# Shaping a minibinder for a bacterial cupin

The target is a bacterial cupin domain-containing protein.

Target sequence: MSERDVFPDFIRALPMVDSPLASLRGWMLQTGQALAMFYEIPDGVDVPEHAHGAQWGVVLEGSIDFTIGGETRTYGRGDAYFVPDDVAHSAVIHPGYVGIDVFADADRYRPREED

Starting binder sequence: MSENERKFEEFKREVERELERVLSLYKSEDLKEAVRLPIEKGLRGVEENIDEITPEQLDKVMEIIRAFLDLAEREARR

Backbone model:
């Protein structure tokens, strides 16, 4: 497992996400209107069903089983997905997943705050 | 062609030019690939879903891609 194969150091220097999913490791690029998350999830994680503003994503390594509006599809390296606004979705993120999500809700996540 | 498609095609050309300019600032082929891959996959993902993306959502994705390129350029100048 090499962090140098996908995300460079300047991405890894971005604020890390404060996520209730302890296995979810990500770096945040926030703008005034949107949020990009750069994910590395070496151990995988199950994401419970939820809904929010629209979400667009790309798989860079590994795979994800994404259930969107009741339809399940596997997305692998190079595949993109789109979750429409307020559509219920859940995911099984497999070990070794690396990907990028863009959230229409700029406040979808907050960065970690530490002394 | 829709307004979203017209806007995206103009943006794609801009990003492709800016990407090559930013990559020219890097010496390492591994670092160039680390910058190129997210951009190329991101553009492809928008293109593949362009009919499902609202104009507001497209604007947000475009803003993120520009922010990523700006960050990559700042790092290359460090």
């Amino acid at each position: 497992m090499s962090e140098r194969d996908v995300f460079p150091d300047f991405i890894r220097a971005l604020p890390m996400v404060d996520s209730p999913l302890a296995s979810l490791r990500g770096w945040m690029l926030q703008t005034g209107q949107a949020l990009a998350m750069f994910y590395e999830i070496p151990d995988g994680v199950d994401v419970p069903e939820h809904a929010h503003g629209a979400q667009w994503g790309v798989v860079l390594e590994g795979s994800i089983d994404f259930t969107i509006g009741g339809e399940t599809r596997t997305y692998g390296r190079g595949d993109a997905y789109f979750v429409p606004d307020d559509v219920a979705h859940s995911a099984v993120i497999h070990p070794g997943y690396v990907g990028i999500d863009v959230f229409a809700d700029a406040d979808r996540y907050r960065p970690r705050e530490e002394d | 062609m829709s307004e979203n498609e017209r806007k995206f095609e103009e943006f794609k050309r801009e990003v492709e030019r800016e990407l090559e300019r930013v990559l020219s600032l890097y010496k390492s082929e591994d670092l160039k690939e680390a910058v190129r891959l997210p951009i190329e996959k991101g553009l492809r993902g928008v293109e593949e879903n362009i009919d499902e993306i609202t104009p507001e959502q497209l604007d947000k994705v475009m803003e993120i891609i520009r922010a990523f390129l700006d960050l990559a350029e700042r790092e290359a100048r460090r």

All structures and outcomes here are computed predictions, not laboratory measurements.

## The helices facing target Phe10 and its surroundings

Trial 1: What do Y26M, P38R and I64A do together? In the binder, Tyr26 grazes target Phe10, Pro38 meets target Ile100, and Ile64 rests on target Ala34, Leu35, Ala36 and Val102.

Prediction: The variant is predicted to bind far worse, with no reliable pose. Lost nonpolar bulk or a buried charge could be responsible, but the swaps cannot be judged separately.

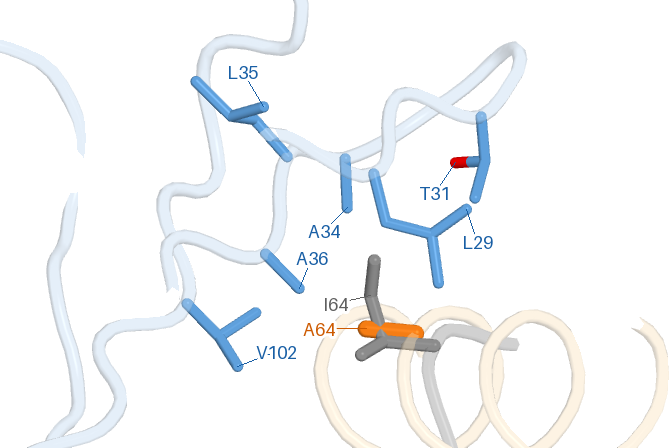
I64A near target Ala34, Leu35, Ala36 and Val102, with the old side chain gray, the new one orange and target residues blue. Here and below, any dashes link polar atoms that lie close in one sampled model; some don't hold up in repeat predictions, and the text doesn't count them.

Trial 2: What about V35P, I53K and A72L? Binder Val35 and Ala72 touch target Phe10, while binder Ile53 touches target Phe82.

Prediction: Together they are predicted to impair binding severely, and no dependable complex emerges. Proline may disrupt the second helix, though either other swap could contribute.

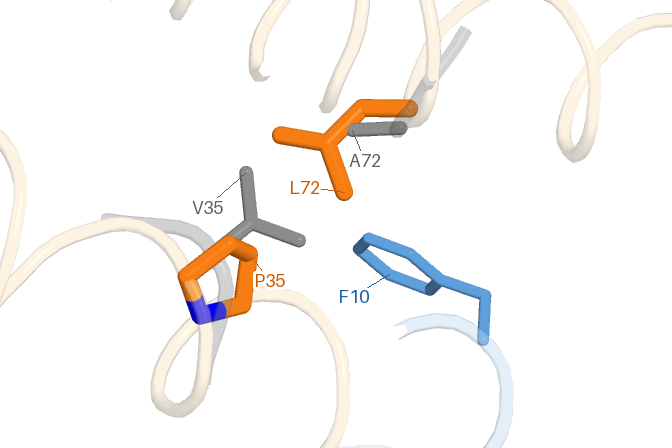
A72L and V35P around target Phe10, with the variant overlaid on the earlier pose.

Trial 3: How does E75M fare, given that binder Glu75 lies against target Phe10?

Prediction: It is predicted to impair binding. Methionine generally suits aromatic neighbours, but the pose is too uncertain for contacts to explain the result.

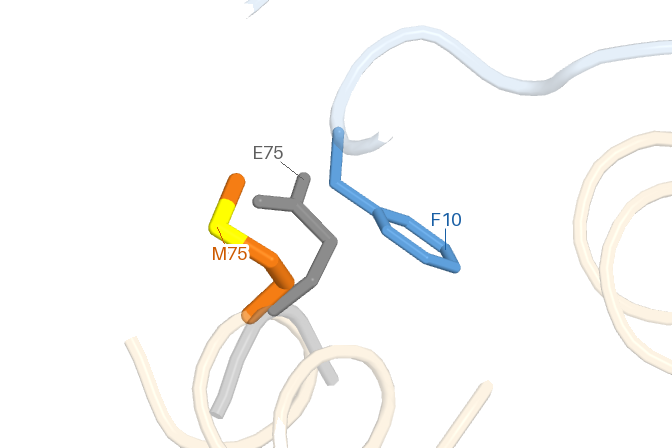
E75M beside target Phe10.

Trial 4: Binder Glu63 hydrogen-bonds to target Thr31 and touches target Gln33. What does E63Q change?

Prediction: The variant is predicted to bind about as well, and is not kept. Gln63 hydrogen-bonds to both target residues, so the negative charge seems dispensable.

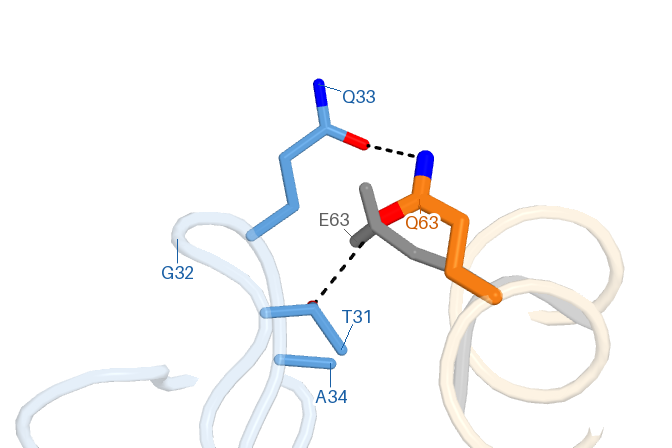
E63Q beside target Thr31 and Gln33.

Trial 5: What follows from K60R? Binder Lys60 lies along target Gln33, Ala34 and Ala104, hydrogen-bonding to the last one's backbone.

Prediction: This design is predicted to bind worse and cannot be placed reliably. Since the charge is preserved, arginine's broader tip may be the difficulty.

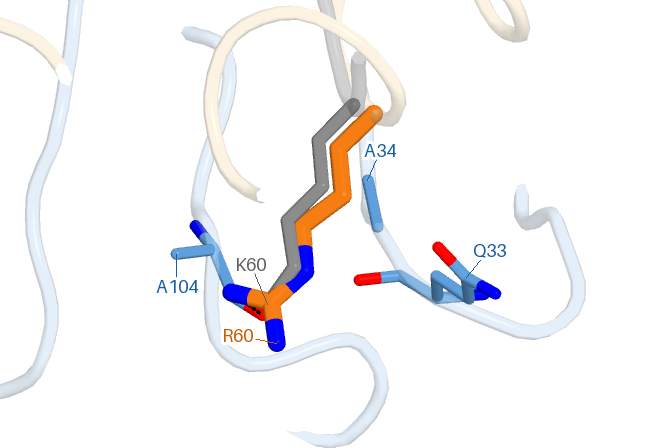
K60R near target Gln33, Ala34 and Ala104.

Trial 6: Binder Leu71 sits against target Phe10 and Leu14. What happens with L71D?

Prediction: Aspartate is predicted to impair binding greatly, leaving no trustworthy pose. Stripping water from a charge to bury it against nonpolar residues is probably costly. The starting binder remains the best design so far.

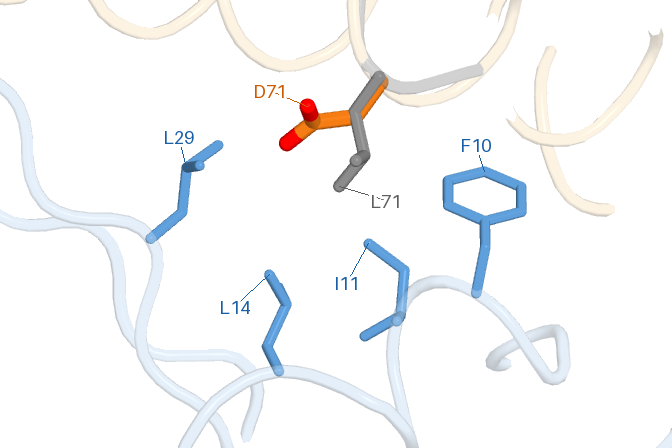
L71D near target Phe10 and Leu14, with the variant overlaid on the earlier pose.

## Around target Phe82 and Ala104

Trial 7: What does Q57E do in the binder's third helix, where Gln57 touches target Ala54 and Phe82?

Prediction: It is predicted to improve binding and is carried forward. Glu57 retains only the contact with target Ala54, so the contacts do not explain the gain.

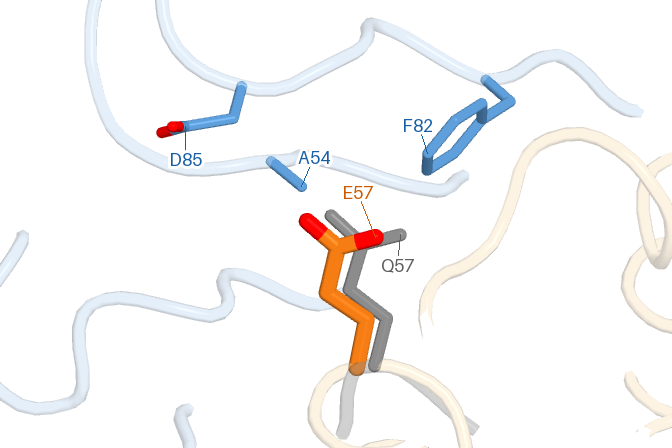
Q57E near target Ala54, Phe82 and Asp85.

Trial 8: Ile53, in a binder loop, leans on target Phe82. How does I53M compare?

Prediction: The variant is predicted to bind far better and becomes the best design so far. Met53 reaches target Trp56 as well as Phe82. Its longer, flexible side chain probably fits against both rings in a way branched isoleucine cannot.

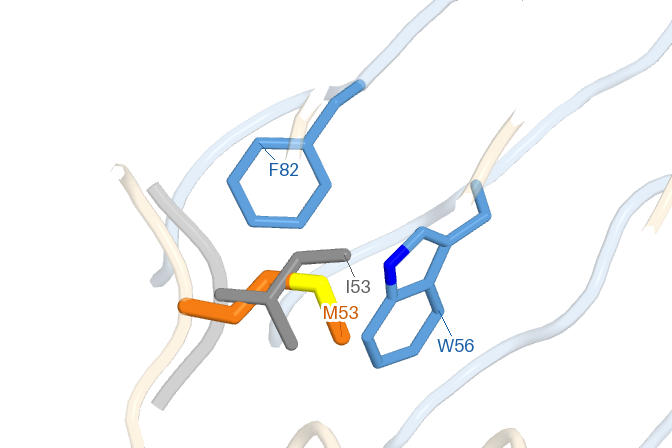
I53M beside target Trp56 and Phe82.

Trial 9: What does K60R do in this updated binder, where Lys60 touches target Gln33 and still hydrogen-bonds to target Ala104?

Prediction: Here it is predicted to impair binding sharply. Arg60 touches target Ala104 but loses the hydrogen bond and the Gln33 contact. A salt bridge from binder Asp30 to target Arg4 also disappears. Both arginine trials suggest that lysine's geometry matters.

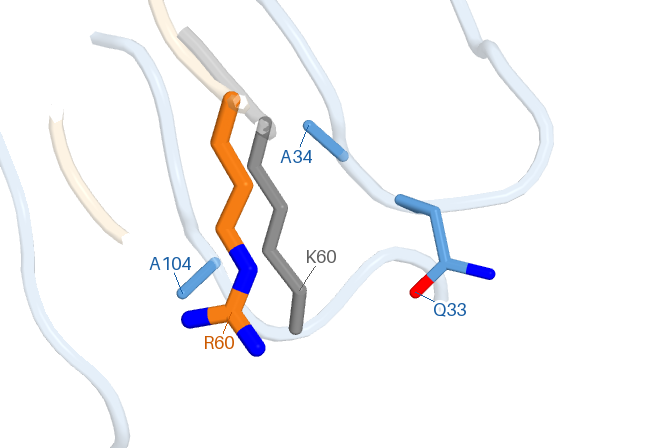
K60R beside target Gln33, Ala34 and Ala104.

Trial 10: Binder Asn49 contacts target Phe82 from the second helix. What is the effect of N49G?

Prediction: The design is predicted to bind much worse. Gly49 hardly reaches the ring, and having no side chain probably costs both packing and helix stability.

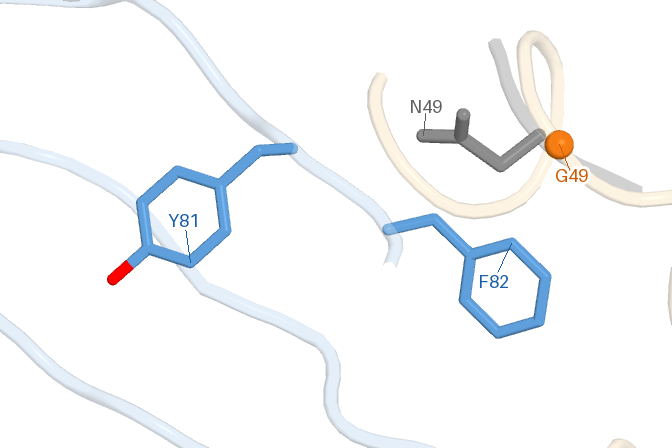
N49G near target Tyr81 and Phe82.

## The target's strands around Trp56 and Leu60

Trial 11: How do L37M, G45V and E75F combine? Binder Leu37 meets target Leu60, Gly45 skims target Ala80, and Glu75 touches target Phe10.

Prediction: They are predicted to impair binding heavily. Binder Met37 keeps its partner, Val45 presses on target Trp56 and Ala80, and Phe75 meets target Asp9 and Phe10. These added contacts do not explain the loss. Removing Glu75 may contribute, as E75M suggests.

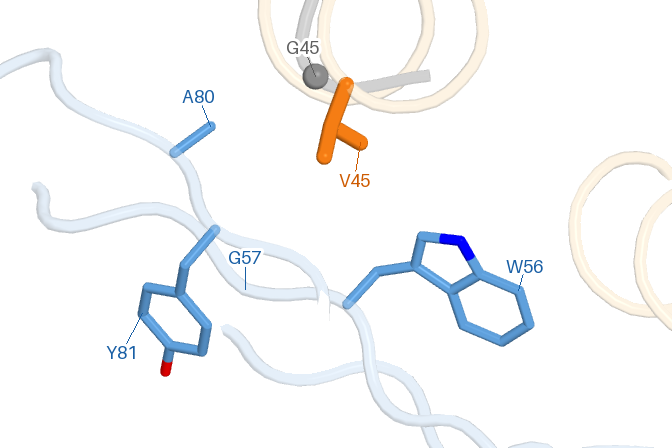
G45V near target Trp56 and Ala80.

Trial 12: Binder Val61 rests on target Trp56. Does V61I make a difference?

Prediction: Binding is predicted to stay about the same, so valine remains. Ile61 also reaches target Val102, apparently to little benefit.

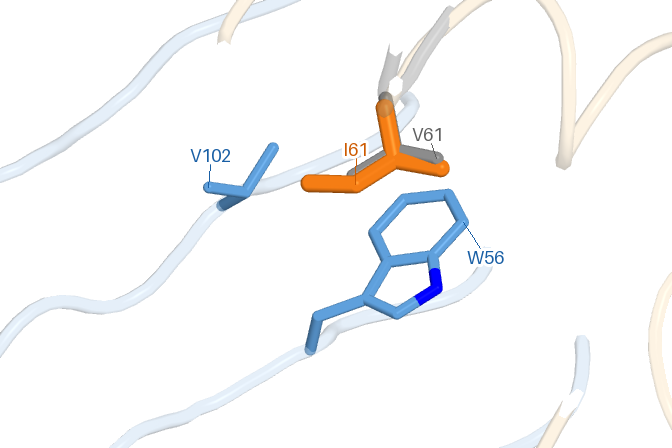
V61I beside target Trp56 and Val102.

Trial 13: What comes of L37V, K41L and G42I? Binder Leu37 touches target Leu60, Lys41 meets target Val58 and Gly78, and Gly42 just brushes target Val58.

Prediction: The variant is predicted to bind better, and all three swaps are kept. Binder Val37 eases away from target Leu60, Leu41 keeps lysine's partners, and Ile42 settles on target Val58. Nonpolar side chains plausibly suit this strand, even though the salt bridge to target Arg4 is lost. No single swap can be credited.

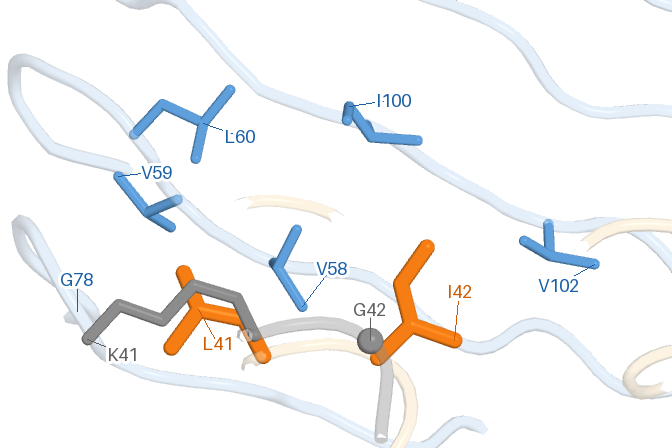
K41L and G42I near target Val58, Leu60 and Gly78.

Trial 14: Binder Glu57 now touches target Ala54 and Trp56, close to the like charge of target Asp85. What does the reversal E57Q do?

Prediction: Glutamine is predicted to impair binding greatly, so glutamate stays. Gln57 keeps both contacts and should relieve repulsion. The result agrees with trial 7, but the contacts again offer no explanation.

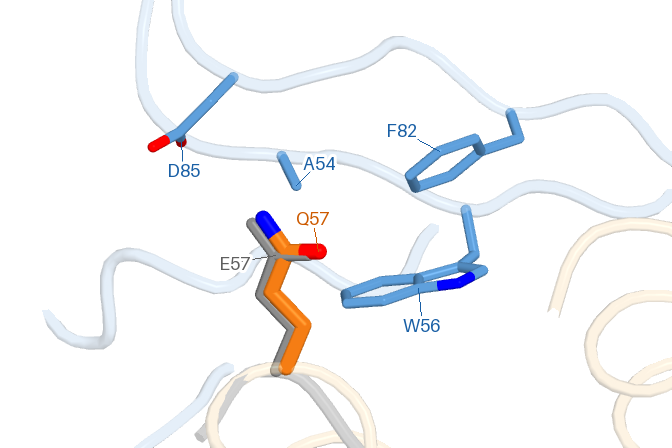
E57Q near target Ala54, Trp56 and Asp85.

Trial 15: Binder Pro38 sits against target Ile100. How does P38I fare?

Prediction: It is predicted to improve binding and joins the best design so far. Ile38 only grazes target Val6, Phe7, Pro8 and Ile100, but other contacts shift. Binder Leu31 gains target Pro8, while binder Leu41 and Ile42 leave target Val58 for target Leu60 and Trp56, respectively. Replacing proline with a nonpolar residue may let the helix reseat.

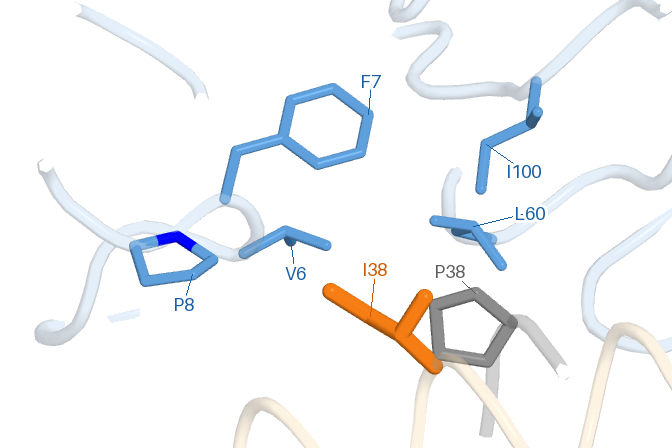
P38I near target Val6, Phe7, Pro8 and Ile100.

Trial 16: What do L41V, G45A and L71A do? Binder Leu41 touches target Leu60, Gly45 skims target Trp56 and Ala80, and Leu71 meets target Phe10 and Leu14.

Prediction: The variant is predicted to bind far worse and is dropped. Binder Val41 meets target Val58 and Leu60, and Ala45 meets target Trp56, but Ala71 loses target Leu14. Binder Asn49 also loses its hydrogen bond to target Trp56 and contacts with target Ala80 and Tyr81. These losses may outweigh the gains, though no swap is isolated.

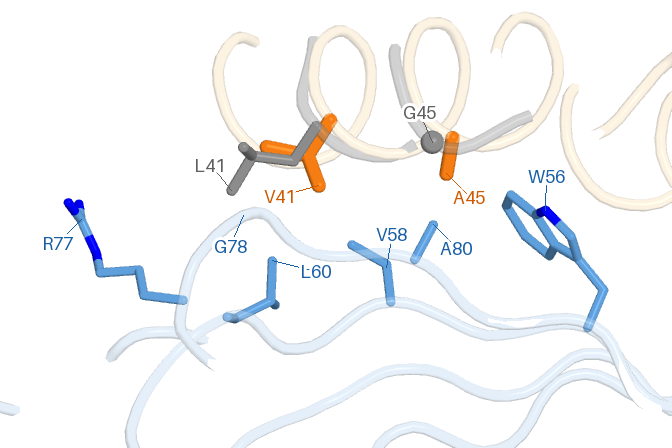
L41V and G45A near target Trp56, Val58, Leu60 and Ala80.

## The whole interface

The overall best design comes from trial 15. It carries L37V, P38I, K41L, G42I, I53M and Q57E, and is predicted to bind far better than the start.

Final binder sequence: MSENERKFEEFKREVERELERVLSLYKSEDLKEAVRVIIELILRGVEENIDEMTPEELDKVMEIIRAFLDLAEREARR

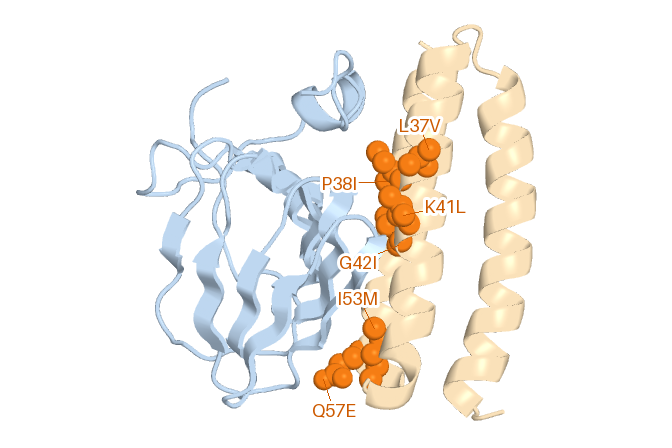
The final complex, with the target pale blue, the binder pale orange and side chains that differ from the start as orange spheres.

What does this target want from a binder? The predictions favor covering target Trp56 and Phe82 with the binder's flexible Met53 and hydrogen-bonding Asn49. They also favor binder Lys60, which bonds to the target's backbone, and Glu57, for unclear reasons.

Nonpolar binder residues appear to carry much of the rest: Leu71 against target Phe10 and Leu14, Ile38 in the second helix, and Leu41, Ile42 and Ile64 on the target's strands. Support for those last three comes only from combined swaps.

In the binder, the predictions disfavor arginine at 60, aspartate at 71, glycine at 49, glutamine at 57 and methionine at 75. Enlarging Gly45 is suspect, though never tried alone, and extra contacts by themselves do not ensure better predicted binding.